# Side-chain chemistry of a minibinder against a pentatricopeptide repeat protein

A helical surface that mixes exposed hydrocarbon with charged and polar groups poses a chemical problem: a binder must cover the oily parts while compensating any polar group that it strips of water. The target here, a pentatricopeptide repeat-containing protein from Pentapetalae, presented such a surface to a helical, 63-residue minibinder.

Target sequence: MVSARNVFDKMRDRNVVSWTAMISRYVKGACYEDGLMVFLGMRQAGFRANQFGYGSALRACTGLRCFDVGKQGQGCIAKGRFDENLFVQSALVDFHSKCGKIEDGRCLFEEMSVRDLVSWNAMIGGYAVQGFADDSLRMFHLMMKEGECLNLWLNF

Starting binder: SDALRRRRELVAENLRATQALLEFLLKRGDADPDDVREVQREIRKLKRVIAELDAEIAEADAN

Predicted starting complex, target first:
């Protein structure tokens, strides 16, 4: 936390792009607290997050299991009209599957026009961990079927 | 090679989700054996894909 704040405080150019890049870098490195603190700093500095900022902040909330903060972010996403963005949708599915009610994640998943591997993994793993093996198996079969039809798996 | 590492990360997460599914199917004791075998086969495939990606990453790093 402190070292991430010190690095950020020394940035020469702070705009939406640099804020978003910093958030993404910390979240990619599993430094979820640092990523969320940079996101909050961006908001406090008056910058409006884009879809990548919100998506990365949600991944940070998911990693920290911070349900209340993630729900506030979801509300901001809806107000900003990012709720149909596929990157944000995938992050919301993952967030609800791990931190919230799996049923909320399933509803979001079923409304996605294109489903990515992150959202499939969230549903399969989320159901399995919560003891809903039949639902997890159904999702597994659907993923296998769609993967063959859409070449979603890596066949190398 | 950042693309290769990203791809490996996604496959590894898919493997963990599929392993979680297998664990709970086995705990139930009433799972259809065909479903268990299908899930086990997918786990083996995913492990092979990861090994291939690891080899590609190692070759890219050496060059």
């Amino acid at each position: 936390m402190v070292s991430a704040r010190n690095v950020f405080d020394k940035m020469r150019d702070r705009n939406v792009v640099s804020w978003t890049a910093m958030i993404s870098r910390y979240v990619k490195g599993a430094c979820y607290e640092d990523g969320l603190m940079v996101f909050l700093g961006m908001r406090q500095a008056g910058f409006r997050a884009n879809q990548f900022g919100y998506g990365s902040a949600l991944r940070a909330c998911t990693g920290l299991r911070c349900f209340d903060v993630g729900k506030q972010g979801q509300g901001c996403i809806a107000k900003g009209r990012f709720d149909e963005n596929l990157f944000v949708q995938s992050a919301l599915v993952d967030f609800h599957s791990k931190c919230g009610k799996i049923e909320d994640g399933r509803c979001l998943f079923e409304e996605m026009s294109v489903r990515d591997l992150v959202s499939w993994n969230a549903m399969i793993g989320g159901y399995a961990v919560q003891g809903f093996a039949d639902d997890s198996l159904r999702m597994f079969h659907l993923m296998m079927k769609e993967g063959e039809c859409l070449n979603l798996w890596l066949n190398f | 090679s950042d693309a290769l590492r990203r791809r490996r990360e996604l496959v590894a997460e898919n493997l963990r989700a599929t392993q979680a599914l297998l664990e709970f199917l086995l705990k139930r004791g009433d799972a259809d054996p065909d479903d268990v075998r299908e899930v086990q086969r997918e786990i083996r495939k995913l492990k092979r894909v990861i090994a291939e990606l690891d080899a590609e990453i190692a070759e890219a790093d050496a060059n």

All structures and binding effects described here were predicted by computation, not measured in a laboratory. Each candidate was built on and compared with the reference, meaning the best design so far. Mutations always refer to the binder.

## Around target Phe140 and Asp134

R7E+V39F changed Arg7, which lay against target Phe156, and Val39, which met target Phe140. The pair was expected to weaken binding greatly. No reliable bound arrangement emerged; charge reversal or crowding by the new ring could have been responsible.

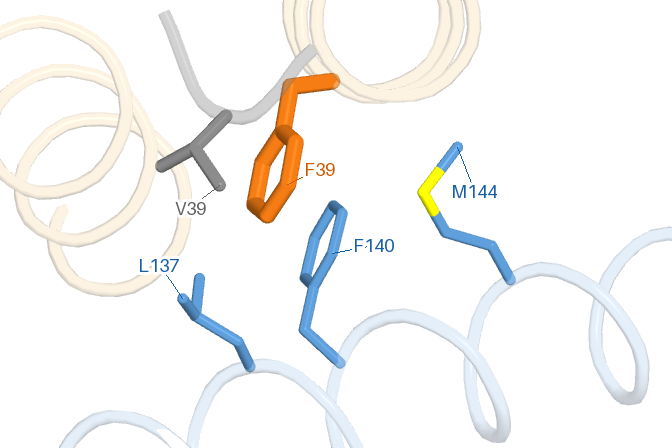
V39F near target Leu137, Phe140 and Met144, with the old side chain gray, the new one orange and target residues blue. Dashes in these pictures mark polar contacts in a single prediction; the text counts only contacts that most of the models share.

The binder was next altered by R28Y, at an arginine salt-bridged to target Asp134. Its predicted grip was thereby much loosened. Its placement became uncertain, plausibly because neutral tyrosine could not replace the charge pair.

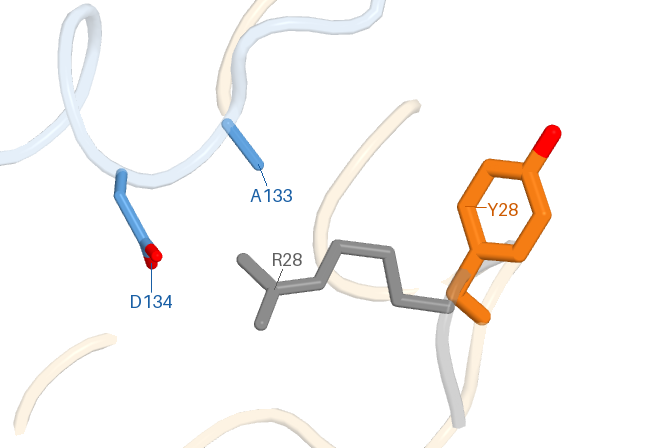
R28Y beside target Ala133 and Asp134.

In E13M+T18V+D35N, the original Glu13 and Thr18 grazed target Asn121 and Phe140, respectively, while Asp35 touched target Leu137 and hydrogen-bonded to His141. The candidate was modelled as a far looser binder than the reference, without a dependable pose. Asparagine may have partnered the histidine less well, but its effect was not isolated.

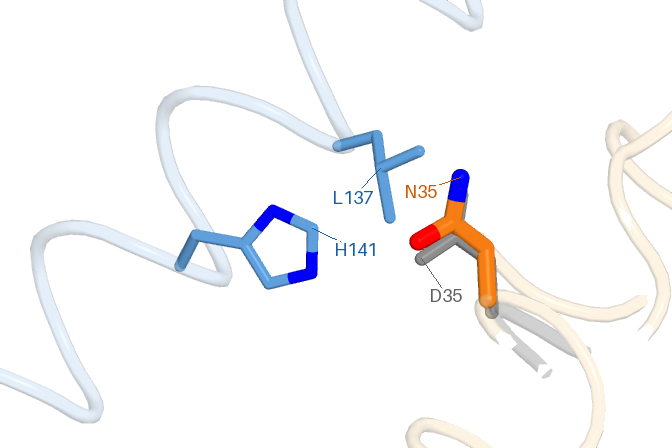
D35N beside target Leu137 and His141.

F24W+D35E+E52M changed Phe24, which covered target Ala128, Val129 and Gly131, along with Asp35 and Glu52, the latter lacking a steady contact. Binding was expected to be far weaker than the reference's. The complex was unresolved, though a bulkier ring or a longer acid could have fitted poorly.

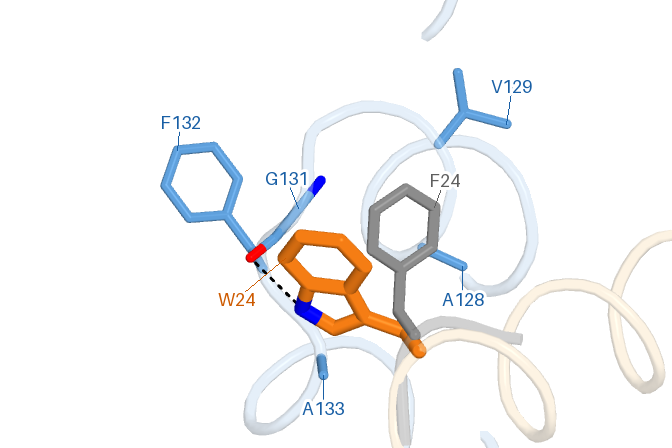
F24W near target Ala128, Val129, Gly131 and Ala133.

## From target Asn121 to Met144

N14D replaced an asparagine that rested on target Leu117 and hydrogen-bonded to Asn121. This mutation alone was estimated to diminish binding sharply, and no clear pose remained. Aspartate has a similar shape, so the likely cost was losing a hydrogen-bond donor or partly burying a charge.

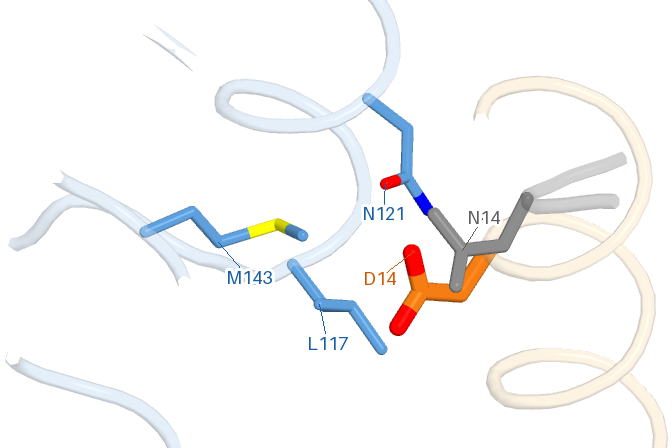
N14D among target Leu117, Asn121 and Met143.

R28E reversed the charge that paired with target Asp134. In predicted binding, it was a step backward, with no settled pose. Both Arg28 replacements thus pointed to a useful salt bridge, although the contacts did not explain why glutamate cost less than tyrosine.

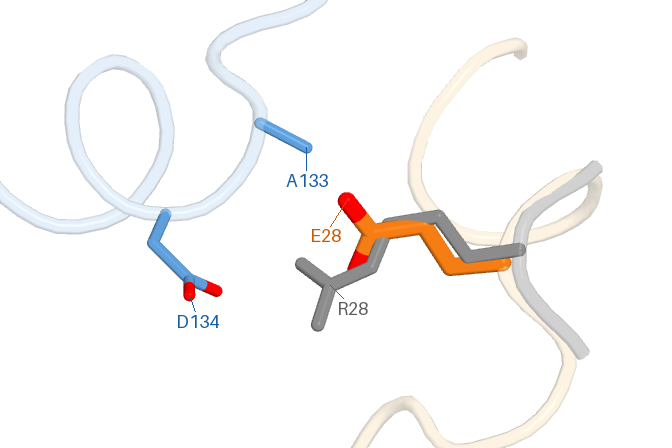
R28E beside target Ala133 and Asp134.

R7L+L21Y+E42K altered Arg7 at target Phe156, Leu21 among target Ile124, Ser136, Leu137 and Phe140, and Glu42 against target Phe140 and Met144. It was expected to weaken binding severely. The binder could not be placed reliably; tyrosine may have overfilled the leucine's niche, though the other mutations could also have contributed.

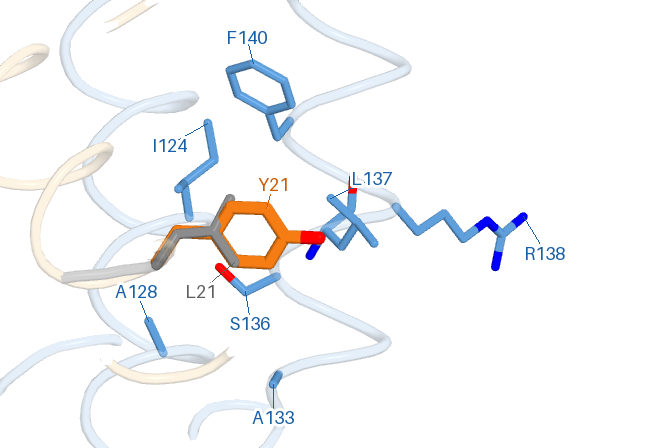
L21Y, laid onto the earlier design's pose, among target Ile124, Ser136, Leu137 and Phe140.

V11I+E42M+E56D altered Val11, which skimmed target Leu117, Glu42 at target Phe140 and Met144, and Glu56, which had no lasting partner. The predicted grip tightened, and this candidate replaced the starting design as the reference. Ile11 reached target Phe156, Met42 kept the glutamate's neighbors, and Asp56 remained free. Methionine probably suited that nonpolar patch better than an acid, but credit could not be divided among the mutations.

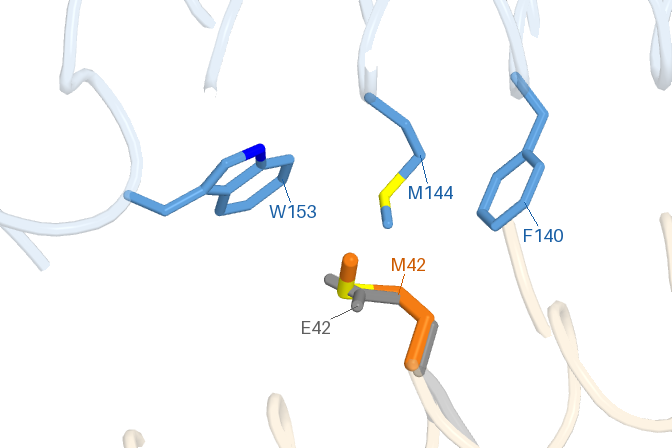
E42M near target Phe140, Met144 and Trp153.

## Around target Leu117, Asn121 and His141

E13D shortened a glutamate that now leaned on target Asn121. The result was modelled as about as tight a binder as the reference and was not kept. Asp13 only brushed Asn121, suggesting that close packing there mattered little.

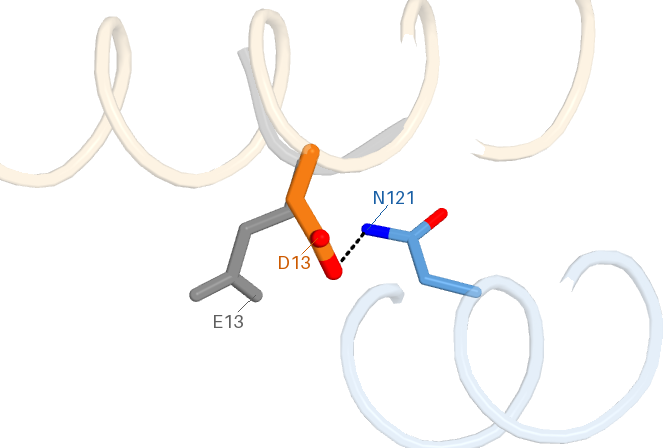
E13D beside target Asn121.

For I11L, which replaced the isoleucine against target Phe156, expected binding was on par with the reference's. Leu11 gave up that contact and grazed target Leu117, so the contact appeared dispensable. Ile11 was retained.

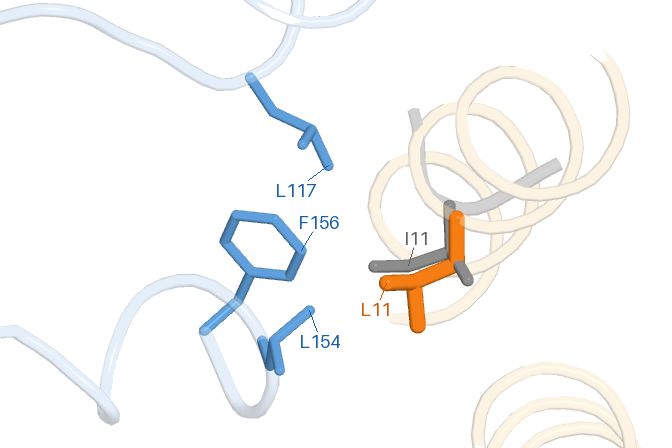
I11L near target Leu117, Leu154 and Phe156.

I11M+D35E changed the same isoleucine and lengthened the aspartate at target Leu137 and His141. It was estimated to diminish binding greatly, leaving no trustworthy pose. Every candidate that altered Asp35 had fared badly, hinting that a short acid suited His141, although each carried other mutations.

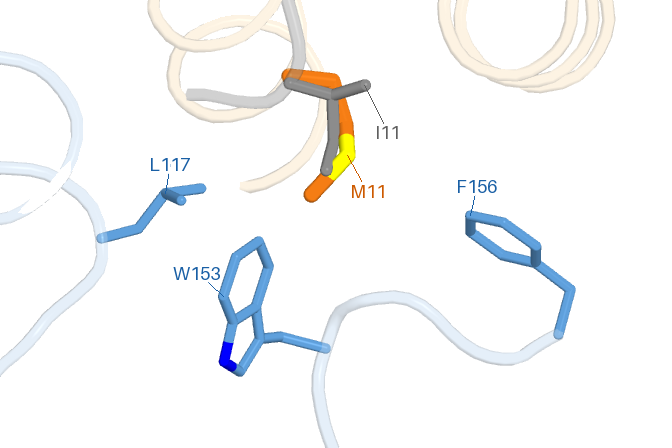
I11M near target Leu117, Trp153 and Phe156.

A20G+L25I+E38R changed Ala20, lightly touching target Ala128; Leu25, against target Leu137; and Glu38, which met target Phe140 and hydrogen-bonded to His141. In predicted binding, it was a large step backward. The pose was undetermined, and possible causes included helix destabilization by glycine, altered branching at position 25 and loss of the histidine's acidic partner.

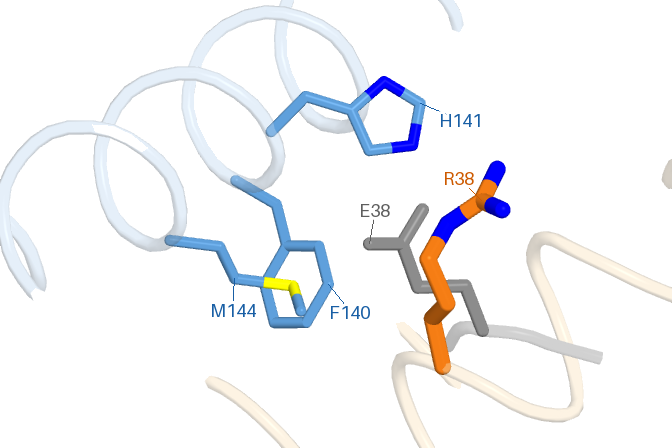
E38R near target Phe140, His141 and Met144.

## The target's C-terminal end and its neighbors

E52R reversed the charge of a residue with no persistent target contact. It was expected to improve binding and was carried forward. Arg52 only grazed target Leu154, while binder Arg7 gained a hydrogen bond to the backbone of target Leu152. A small shift in seating may have helped, since the direct contact explained little.

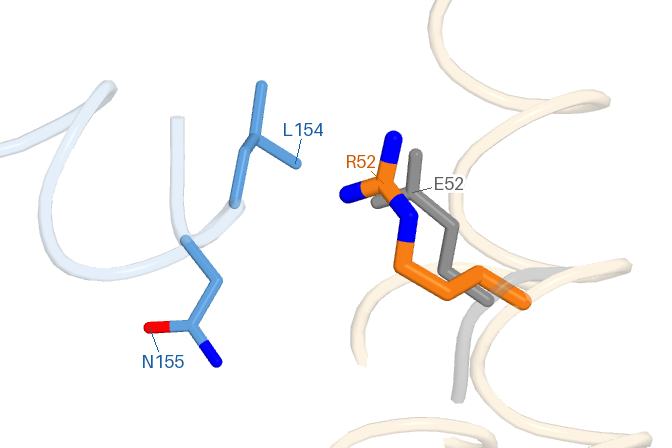
E52R near target Leu154 and Asn155.

D2H+L10R+E13K altered Asp2, which had no steady partner; Leu10, which lay on target Leu117 and formed a backbone hydrogen bond to Asn121; and Glu13, also against Asn121. The predicted grip was greatly loosened. No pose was well supported, perhaps because arginine brought charge onto a hydrophobic contact or because the new cations were repelled by target Arg59 and Lys98.

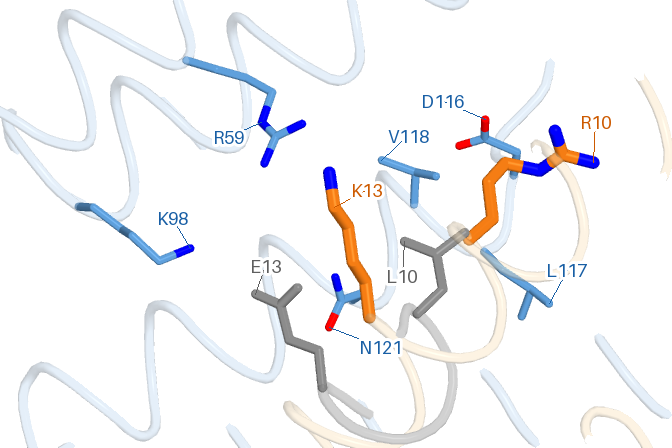
L10R+E13K near target Arg59, Lys98, Leu117 and Asn121.

V39K+M42W+V49T replaced Val39 at target Phe140, Met42 at target Phe140, Met144 and Leu154, and Val49, which brushed target Leu154 and Phe156. The candidate was modelled as a far looser binder, with uncertain placement. Adding charge, bulk and a hydroxyl together probably mismatched this oily surface.

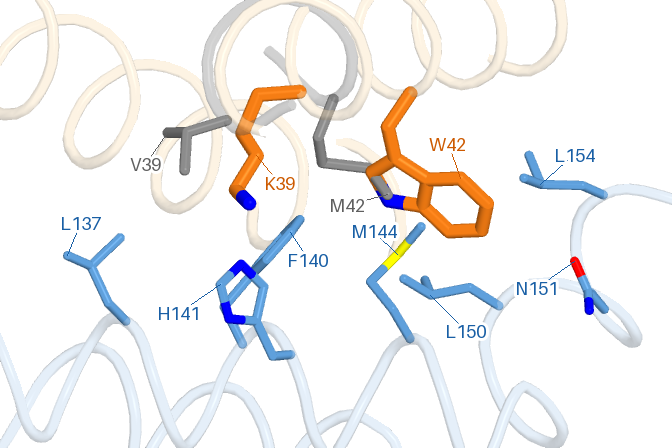
V39K+M42W near target Leu137, Phe140, Met144 and Leu154.

## The target's Gly131 loop and the Lys98 edge

A3P+F24L changed Ala3, which made no steady contact, and Phe24, then resting on target Ala128 and Gly131. Binding was expected to be stronger than the reference's, and both mutations were kept. Leu24 held those contacts and added target Ala133, while Pro3 stayed unengaged. Binder Arg7 lost a hydrogen bond to the backbone of target Trp153. Leucine may have fitted these small residues better, though an effect of proline was not excluded.

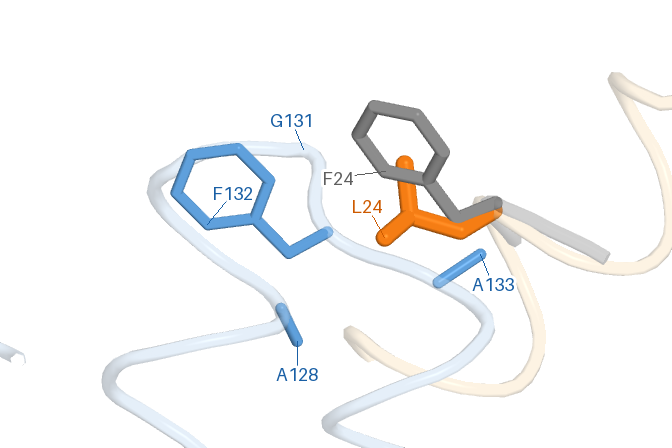
F24L near target Ala128, Gly131, Phe132 and Ala133.

L24S shrank the leucine touching target Ala128, Gly131 and Ala133. It was estimated to leave binding about unchanged, and Leu24 stayed. Ser24 still met both alanines and binder Arg28 gained contact with Ala133. Binder Leu10 and Thr18 lost their packing with target Trp153 and Phe140, respectively, and Asp35 lost its hydrogen bond to target His141. Apparently, neither that bond nor bulk at position 24 was essential in this setting.

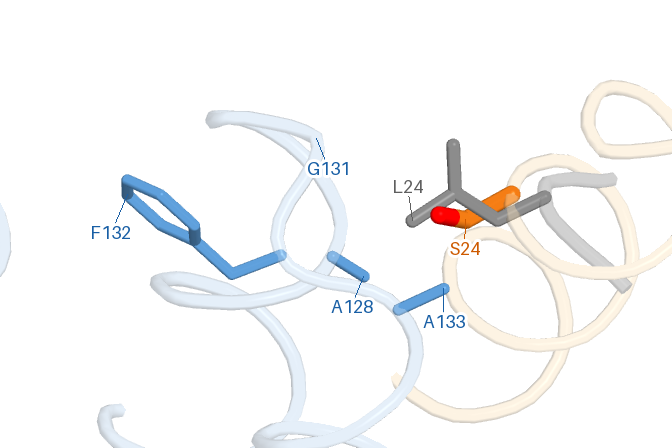
L24S near target Ala128, Gly131, Phe132 and Ala133.

E13Y+R52S+L53R replaced Glu13, which touched target Asn121 and formed a salt bridge with Lys98 near the like-charged Asp94, together with Arg52 and Leu53, both against target Phe156. In predicted binding, it was a step backward and was discarded. Tyr13 hydrogen-bonded to target Asp94 and Lys98 and met Val118 and Asn121, but Ser52 disengaged and Arg53 only skimmed target Leu154 and Phe156. Other contacts along the binder's first helix were gained or lost. Reduced coverage of Phe156 may have outweighed the new hydrogen bonds.

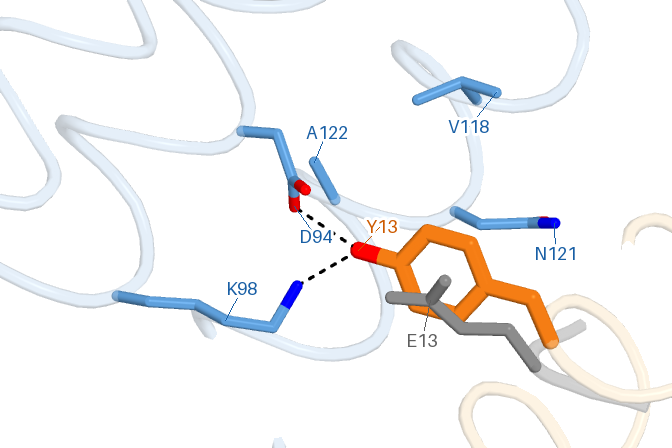
E13Y among target Asp94, Lys98, Val118 and Asn121.

## The whole interface

The best design carried A3P+V11I+F24L+E42M+E52R+E56D. It was predicted to bind far better than the starting design, with a confidently modelled interface.

Final binder: SDPLRRRRELIAENLRATQALLELLLKRGDADPDDVREVQRMIRKLKRVIARLDADIAEADAN

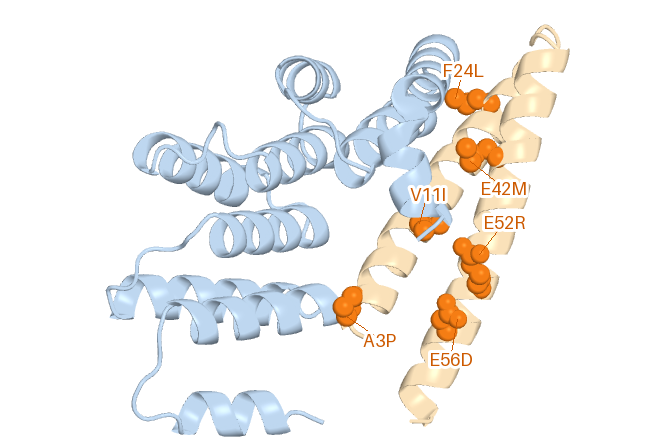
The final complex, with the target pale blue, the binder pale orange and side chains that differ from the start as orange spheres.

The predictions favored a nonpolar center of moderately sized side chains, with binder Leu21, Leu25, Val39 and Met42 over the target patch formed by Leu137, Phe140 and Met144. Binder Leu10 covered target Leu117, while Ile11, Arg52 and Leu53 lined the target's end at Leu154 and Phe156. Single mutations supported a neutral amide at position 14 facing target Asn121, a cation at 28 facing target Asp134, and arginine over glutamate at 52. Evidence for keeping Asp35 and Glu38 beside target His141 came only from combined mutations.

There was some latitude, since position 11 accepted leucine, 13 aspartate and 24 serine. The predictions argued against an acid at 14 or loss of the cation at 28 and, less conclusively, against larger rings at 21, 24, 39 and 42 or new charges in place of the hydrophobic residues at 10, 39 and 53.